# Mutating a minibinder against a Clostridium helix-turn-helix protein

The target was a DNA-binding helix-turn-helix protein from Clostridium.

Target sequence: MEILTLGEKIKRRRKELDMTLKDLAADRITPGQISLVESGRSNPSMDLLEYLAGALKTSTEYLMESEETQAEKICMYYEQMAEAYILTEDYITAEKYIENAMFYAEKYNLEYRKAKNLHLRATIHKRKR

Starting minibinder: MKKAKKEARKLRGQISLFMGILQTAPPEFYEEPIELLDEAVDKLEELGPIVDSPEDKELIKRGEKALKKYRKEEKERKKR

Here is the predicted structure of the unmutated complex.
Amino acid sequence: MEILTLGEKIKRRRKELDMTLKDLAADRITPGQISLVESGRSNPSMDLLEYLAGALKTSTEYLMESEETQAEKICMYYEQMAEAYILTEDYITAEKYIENAMFYAEKYNLEYRKAKNLHLRATIHKRKR
Amino acid sequence: MKKAKKEARKLRGQISLFMGILQTAPPEFYEEPIELLDEAVDKLEELGPIVDSPEDKELIKRGEKALKKYRKEEKERKKR
């Protein structure tokens, strides 16, 4: 899964809908201003963000989701998968998921996720005895 | 029969975890939990004649319903 900035989400969704900058800008704003938003050089107002969400057939909640929150969701997915493999004593696979979770936790400085994954790793070592 | 009951306990845990994972996971991650849920449900169903648990029959039904739901959502997302 890719972790995207606000502008990257807007650009990606616009292209998925086969829209030009002009199509998205319509009568609301200029294509140049859309380009600045997409590149992260301009922060849209909440009113503009609501317009963009509607035009892109998505939600303001999705557009506003931080990179940290996206990374946390990815970490939690990998942690839950590791827990599932611990239940069936497939510790090799569980450790691979913990490594993936730790990569995102370290990259985005997710302290609680780091602690959780260290605990999962300790749990594996305990069960191996 | 003792071995079958232990295996059923592990499978029940897995099925519950995979259903929970699918409820919260980004759709891009659905493929693996779907496959694993399907496998776990099948294995628990195979133990049915030995373990004979009404709770397992209900869990299997819920697992099958979840599989149908999330496979449909994955297919619809890819079609666009």

Every structure and every effect on binding described here was computed, and none was measured.

Step 1. Glu32His replaced a glutamate in the binder's second helix that lay against target Met81 and hydrogen-bonded to target Tyr97. Computed binding fell sharply, and the starting design was kept. The model found no reliable arrangement for the complex. Histidine may lack the reach and charge that make a carboxylate a good partner for a tyrosine hydroxyl.

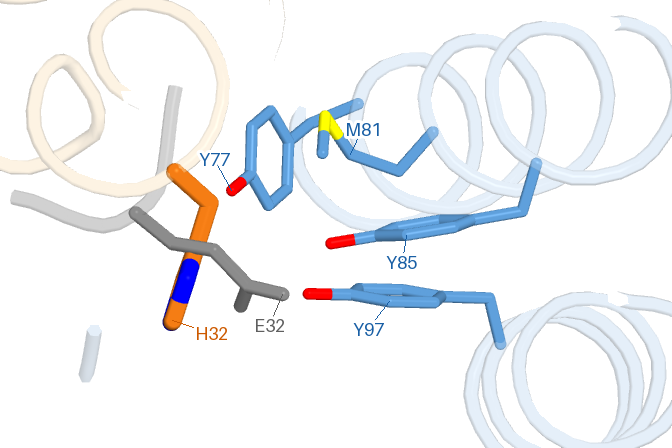
Glu32His near target Tyr77, Met81, Tyr85 and Tyr97, with the old side chain in gray, the new one in orange and target residues in blue. The close-ups each come from a single predicted structure, whose polar contacts are dashed; only those that persist from model to model count as bonds in the text.

Step 2. Lys10Gln and Ile21Gln changed the binder's first helix, where Lys10 formed a salt bridge with target Glu89 and Ile21 nestled against target Tyr77, Gln80 and Met81. The variant was far less likely to bind, by the model, and was dropped. It could not be placed with confidence. A polar amide in a largely greasy patch could be responsible, as could the missing charge.

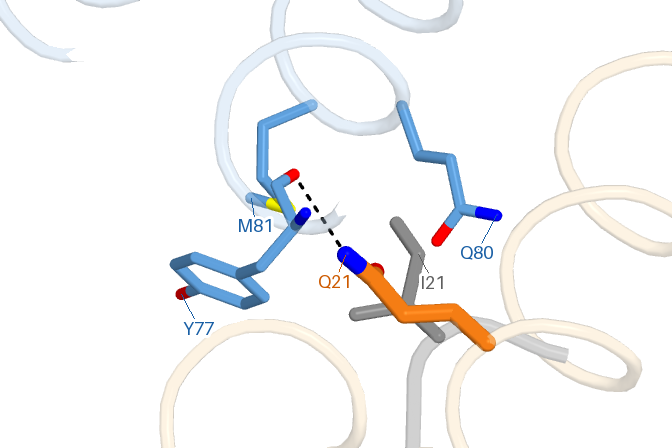
Ile21Gln beside target Tyr77, Gln80 and Met81.

Step 3. Phe18Trp in the first helix came with Glu28Val and Phe29Ser in the following loop. On the target, Phe18 had touched Met81 and Ala84, Glu28 had grazed Met1, and Phe29 had covered Met1, Ile74 and Tyr77. The calculation disfavored the set, which was discarded. Trp18 added target Tyr85, and Val28 took over the patch that Ser29 now hardly reached, but the binder shifted and lost its salt bridge to Glu89 and some packing on Tyr77. Valine may have been an incomplete substitute for the lost ring.

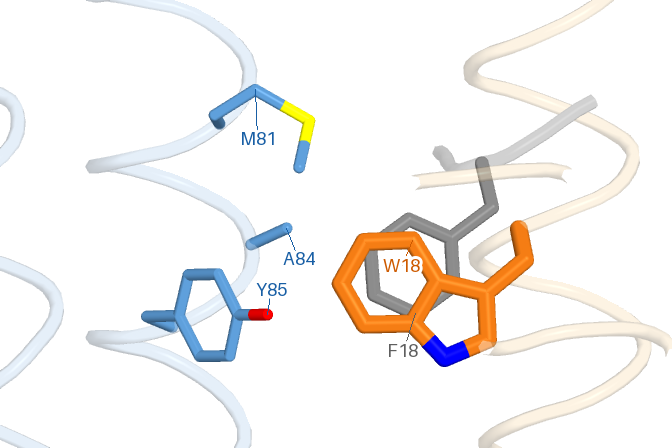
Phe18Trp with target Met81, Ala84 and Tyr85.

Step 4. Gln14Arg and Met19Ile both sat in the first helix. Gln14 had hydrogen-bonded to the backbone of target Ala84 and leaned on target Thr88, while Met19 had no lasting contact. Computed binding went up, making this the best design so far. Arg14 kept the old contacts, reached target Leu87 and added a hydrogen bond to Thr88. Since Ile19 stayed out of the interface, arginine seemed the likelier contributor, though neither was tested alone.

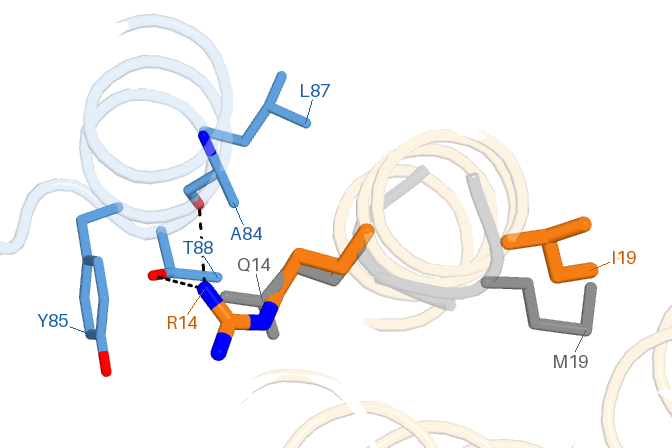
Gln14Arg and Met19Ile, shown with target Ala84, Tyr85, Leu87 and Thr88.

Step 5. Leu17Ala shortened a first-helix side chain that rested on target Glu83, Ala84 and Leu87. The mutation was expected to help and was carried forward. Ala17 touched only Ala84. Binder Arg14 and Phe18 traded some earlier contacts for packing on target Tyr85, and binder Phe29 reached target Lys73. The smaller residue probably let its neighbors settle into a better fit.

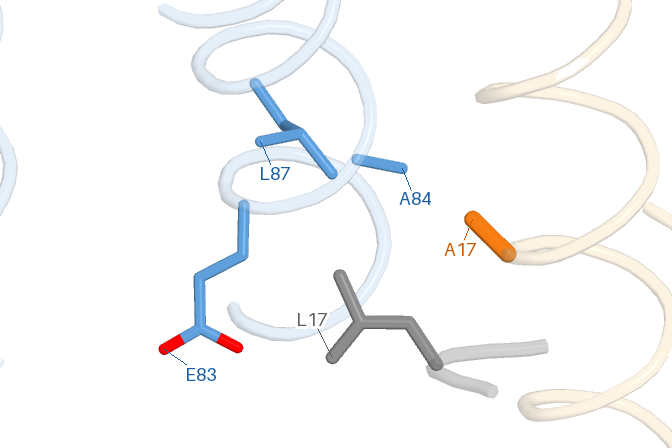
Leu17Ala facing target Glu83, Ala84 and Leu87.

Step 6. Ala17Ser, Leu36Ala and Glu58Ala put a mutation in each helix. Ala17 had sat on target Ala84, Leu36 now only brushed target Met81, Tyr85 and Tyr97, and Glu58 had no steady partner. The combination was strongly disfavored by the calculation and set aside. Ser17 still met Ala84 and Ala36 still grazed Tyr85, so the contacts did not explain so large a drop. Burying a hydroxyl or losing leucine's bulk might have mattered.

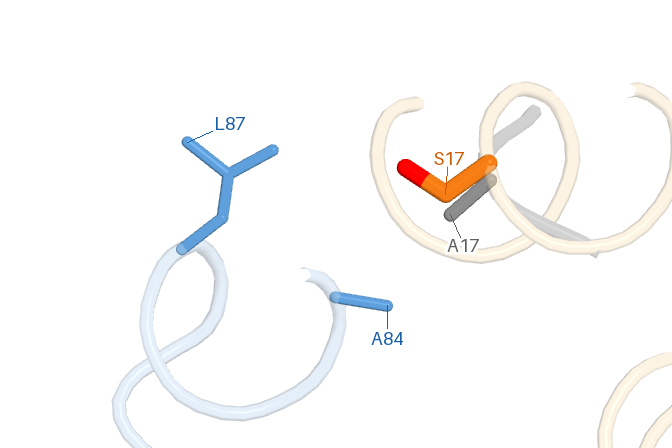
Ala17Ser near target Ala84 and Leu87.

Step 7. Lys10Leu, Phe18Leu and Phe29Arg spanned the first helix and the loop. Lys10 by now touched target Thr88, Phe18 lay on target Met81 and Tyr85, and Phe29 met target Met1, Lys73, Ile74 and Tyr77. Predicted binding collapsed, and none was kept. No dependable complex emerged. Both aromatic rings were gone, and arginine would plausibly sit poorly on a hydrophobic patch beside a lysine.

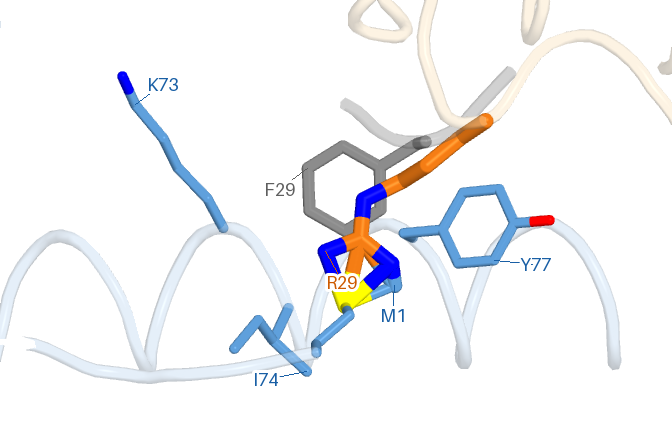
Phe29Arg among target Met1, Lys73, Ile74 and Tyr77.

Step 8. Phe18Leu was tried alone, replacing the ring that contacted target Met81 and Tyr85. It was expected to hurt badly, so phenylalanine stayed. Leu18 lost both partners and only skimmed target Ala84, and the binder's tail lost a hydrogen bond to target Arg13. Hydrophobicity alone was apparently insufficient at a site that suited a broad aromatic face.

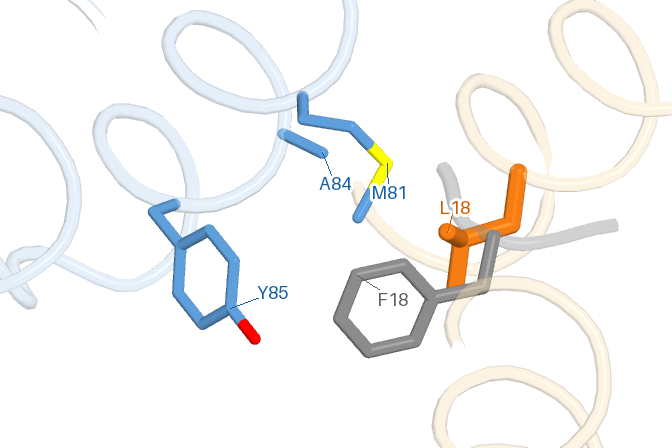
Phe18Leu with target Met81, Ala84 and Tyr85.

Step 9. Glu32Trp altered the second-helix glutamate, which at this stage hydrogen-bonded to target Tyr77 and Tyr97. By the model, binding became much less likely, and the mutation was rejected. There was no trustworthy structure to inspect, but a bulky indole cannot accept hydrogen bonds as a carboxylate does, which may explain the loss.

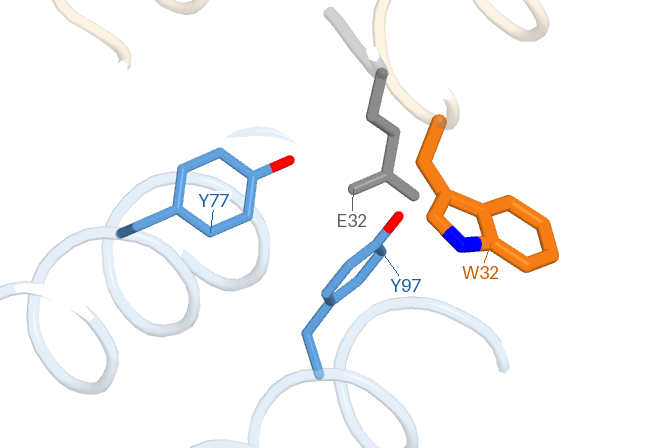
Glu32Trp beside target Tyr77 and Tyr97.

Step 10. Thr24Leu, Glu28Met and Leu36Met came together. Thr24, at the end of the first helix, had hydrogen-bonded to target Gln80; loop residue Glu28 had no regular contact; and Leu36 lightly touched target Met81, Tyr85 and Tyr97. Computed binding dropped steeply, and the set was abandoned. The binder's placement became uncertain. Removing the threonine hydroxyl was one possible cause, inseparable from the other changes.

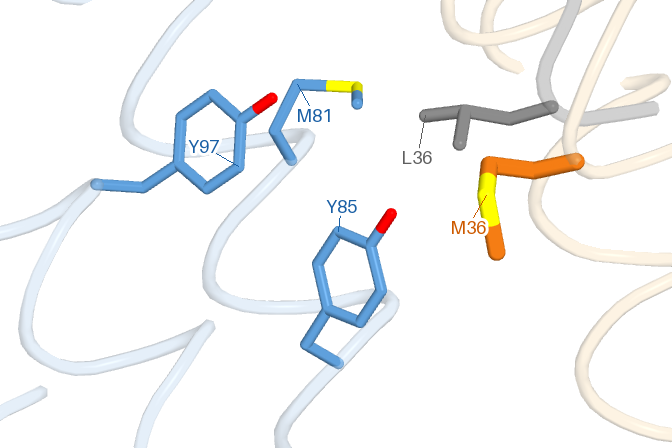
Leu36Met near target Met81, Tyr85 and Tyr97.

Step 11. Gly20Ser and Ile50Val, in the first and second helices, accompanied Arg80Gln at the binder's tail. Only Arg80 had engaged the target, through a backbone hydrogen bond to its Arg13. Predicted binding was about the same, and the best design so far stood. That bond survived, presumably because it did not need the arginine side chain, and Ser20 and Val50 found no steady partners.

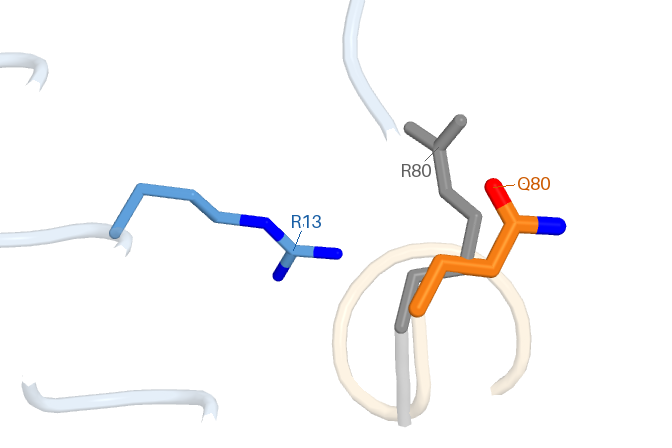
Binder mutation Arg80Gln with target Arg13.

Step 12. Glu28Tyr put an aromatic ring at a loop position with no stable target contact. Computed binding went down, so glutamate remained. Tyr28 made only glancing contact with target Lys73. It may have buried too little surface to make up for removing a negative charge near that lysine.

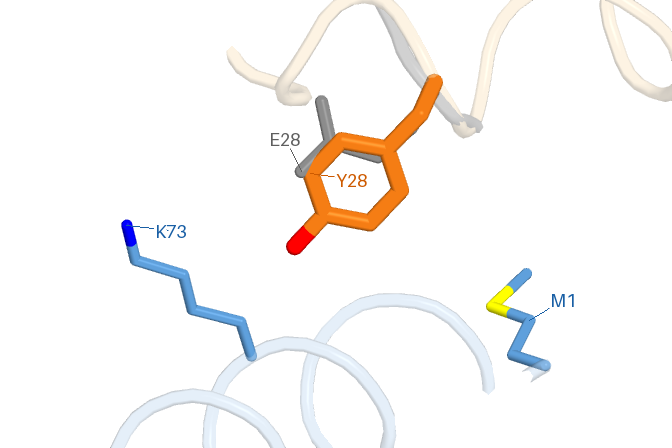
Glu28Tyr near target Met1 and Lys73.

Step 13. Ala4Leu enlarged a residue early in the first helix, away from the interface. The calculation was essentially indifferent, and the mutation was not adopted. Leu4 did not engage the target either, which probably explained the lack of effect.

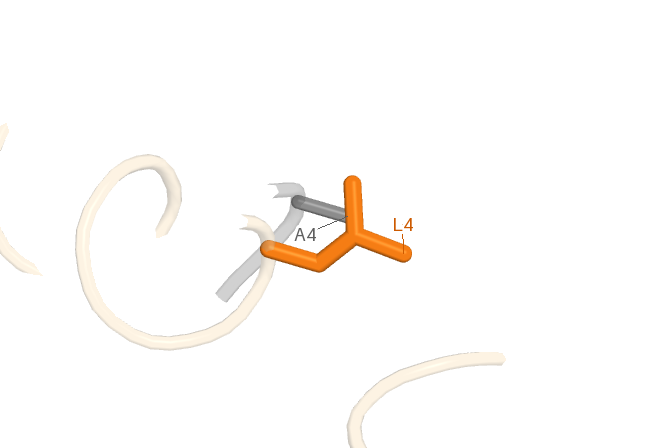
Ala4Leu, with no target residue close enough to draw.

Step 14. Lys10Glu reversed a first-helix charge next to target Thr88, while Ala17Leu restored the original residue over target Ala84. The pair was expected to hurt and was left behind. Glu10 merely brushed target Leu87, and Leu17 contacted target Glu83 and Ala84. The binder shifted, and although its Glu32 gained contacts, the packing on target Tyr85 and Lys73 acquired in step 5 disappeared. That fit the idea that leucine crowded the interface, though the charge reversal could also have contributed.

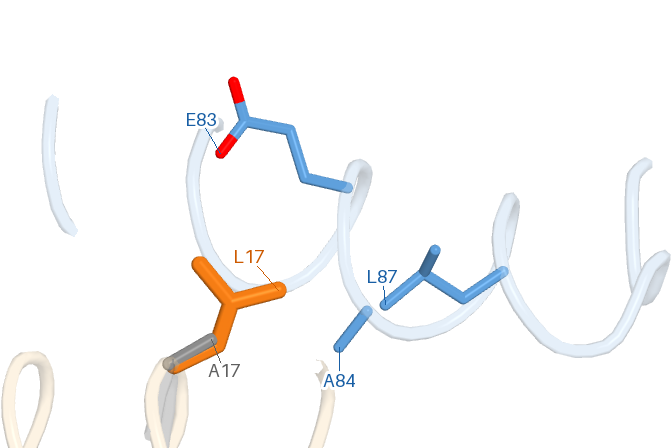
Ala17Leu with target Glu83, Ala84 and Leu87, the old binder overlaid on the new pose.

Step 15. Lys6Asp in the first helix joined Ala25Gln in the loop and Arg80Gln at the tail. Lys6 and Ala25 had no persistent contacts, and Arg80 had its backbone bond to target Arg13. The calculation favored this variant, which became the best design so far. Gln25 lay against target Tyr77 and hydrogen-bonded to target Gln80, while Asp6 and the new tail residue had no steady partners. Gln25 offered the most plausible explanation, although no variant isolated it.

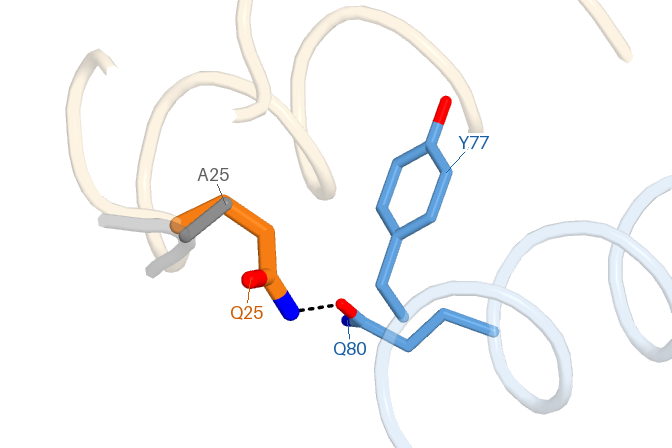
Ala25Gln beside target Tyr77 and Gln80.

Step 16. Thr24His and Glu32Phe changed residues on either side of the loop. Thr24 had hydrogen-bonded to target Gln80, and Glu32 to target Tyr77 and Tyr97. The model rated binding far less likely, and neither was retained. It produced no convincing complex. Phenylalanine has no polar group to offer the tyrosine hydroxyls, a likely problem, while histidine's share remained unknown.

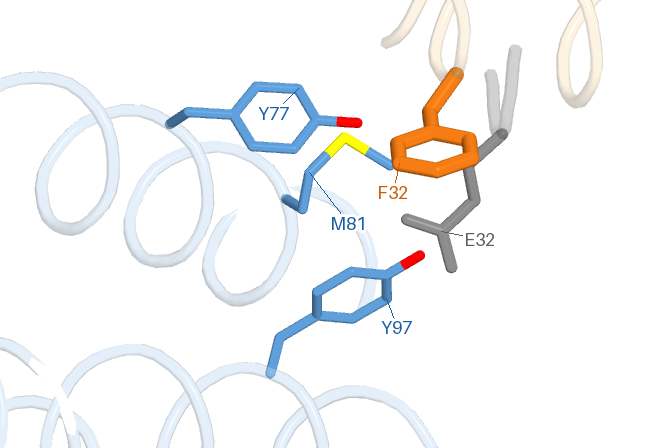
Glu32Phe with target Tyr77, Met81 and Tyr97.

Step 17. Phe29Leu was paired with Glu32Phe, changing the loop ring on target Met1, Lys73, Ile74 and Tyr77 along with the glutamate that bridged the target's tyrosines. A large fall in computed binding ruled the pair out. Again the binder could not be positioned reliably. Every variant lacking Glu32 had behaved this way, so the result said little about Leu29 itself.

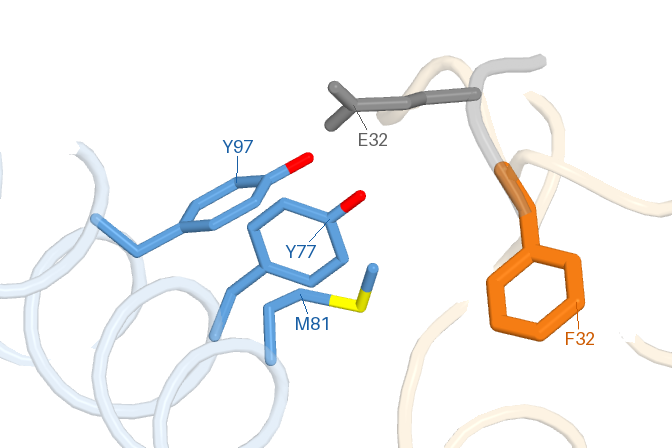
Glu32Phe near target Tyr77, Met81 and Tyr97.

Step 18. Lys10Gln and Arg14Glu in the first helix came with Gln25Asn in the loop. Lys10 had touched target Thr88, Arg14 had lain on target Tyr85 and hydrogen-bonded to Thr88, and Gln25 had engaged target Tyr77 and Gln80. Computed binding declined, and the mutations were not kept. Gln10 hardly reached Thr88, Glu14 touched it without hydrogen bonds, and Asn25 held Gln80 but lost Tyr77. Binder Arg9 also lost its salt bridge to target Glu89, and binder Thr24 its bond to Gln80. Shorter side chains and less positive charge near target Glu89 and Asp90 may both have played a part.

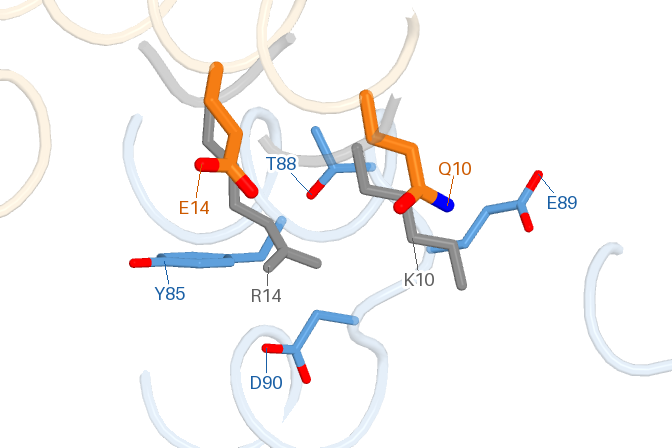
Arg14Glu and Lys10Gln with target Tyr85, Thr88, Glu89 and Asp90.

The best design overall came from step 15 and carried Lys6Asp, Gln14Arg, Leu17Ala, Met19Ile, Ala25Gln and Arg80Gln. By the model, it was far more likely to bind than the starting design, and its interface was predicted with confidence.

Final sequence: MKKAKDEARKLRGRISAFIGILQTQPPEFYEEPIELLDEAVDKLEELGPIVDSPEDKELIKRGEKALKKYRKEEKERKKQ

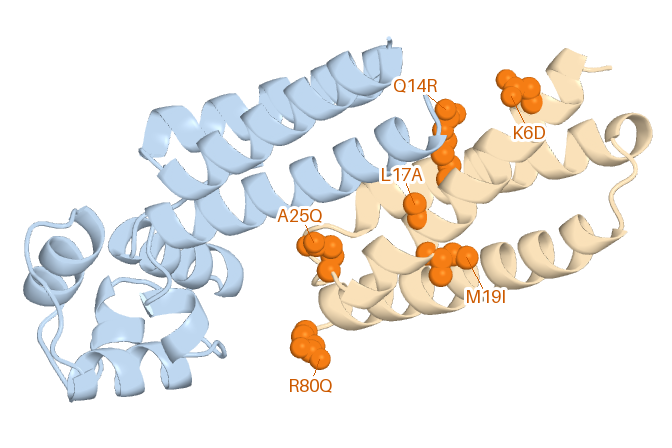
The whole final complex, with the target in pale blue, the binder in pale orange and side chains that differ from the start as orange spheres.

For this target, the predictions favored a hydrophobic center bordered by hydrogen bonds. In the center, binder Phe18 lay on target Met81 and Tyr85, Ile21 on target Gln80 and Met81, and Phe29 on the patch around target Ile74 and Tyr77. Single mutations supported an aromatic ring at binder position 18, a small alanine at 17, and glutamate at 32, where it bonded to target Tyr77 and Tyr97. The case for Ile21 and Phe29 rested on combined mutations.

Around the border, and also on evidence from combinations, the predictions favored arginine at binder position 14 to meet target Thr88, and threonine at 24 and glutamine at 25 to meet target Gln80. Binder Arg9 and Lys10 supplied positive charge near target Glu89. The calculation disfavored leucine at binder position 17 or 18, a ring in place of Glu32, tyrosine at 28, and sets that made position 10 or 14 acidic. The mutations tried at positions 4, 20 and 50, which had no steady contact with the target, left predicted binding about where it was.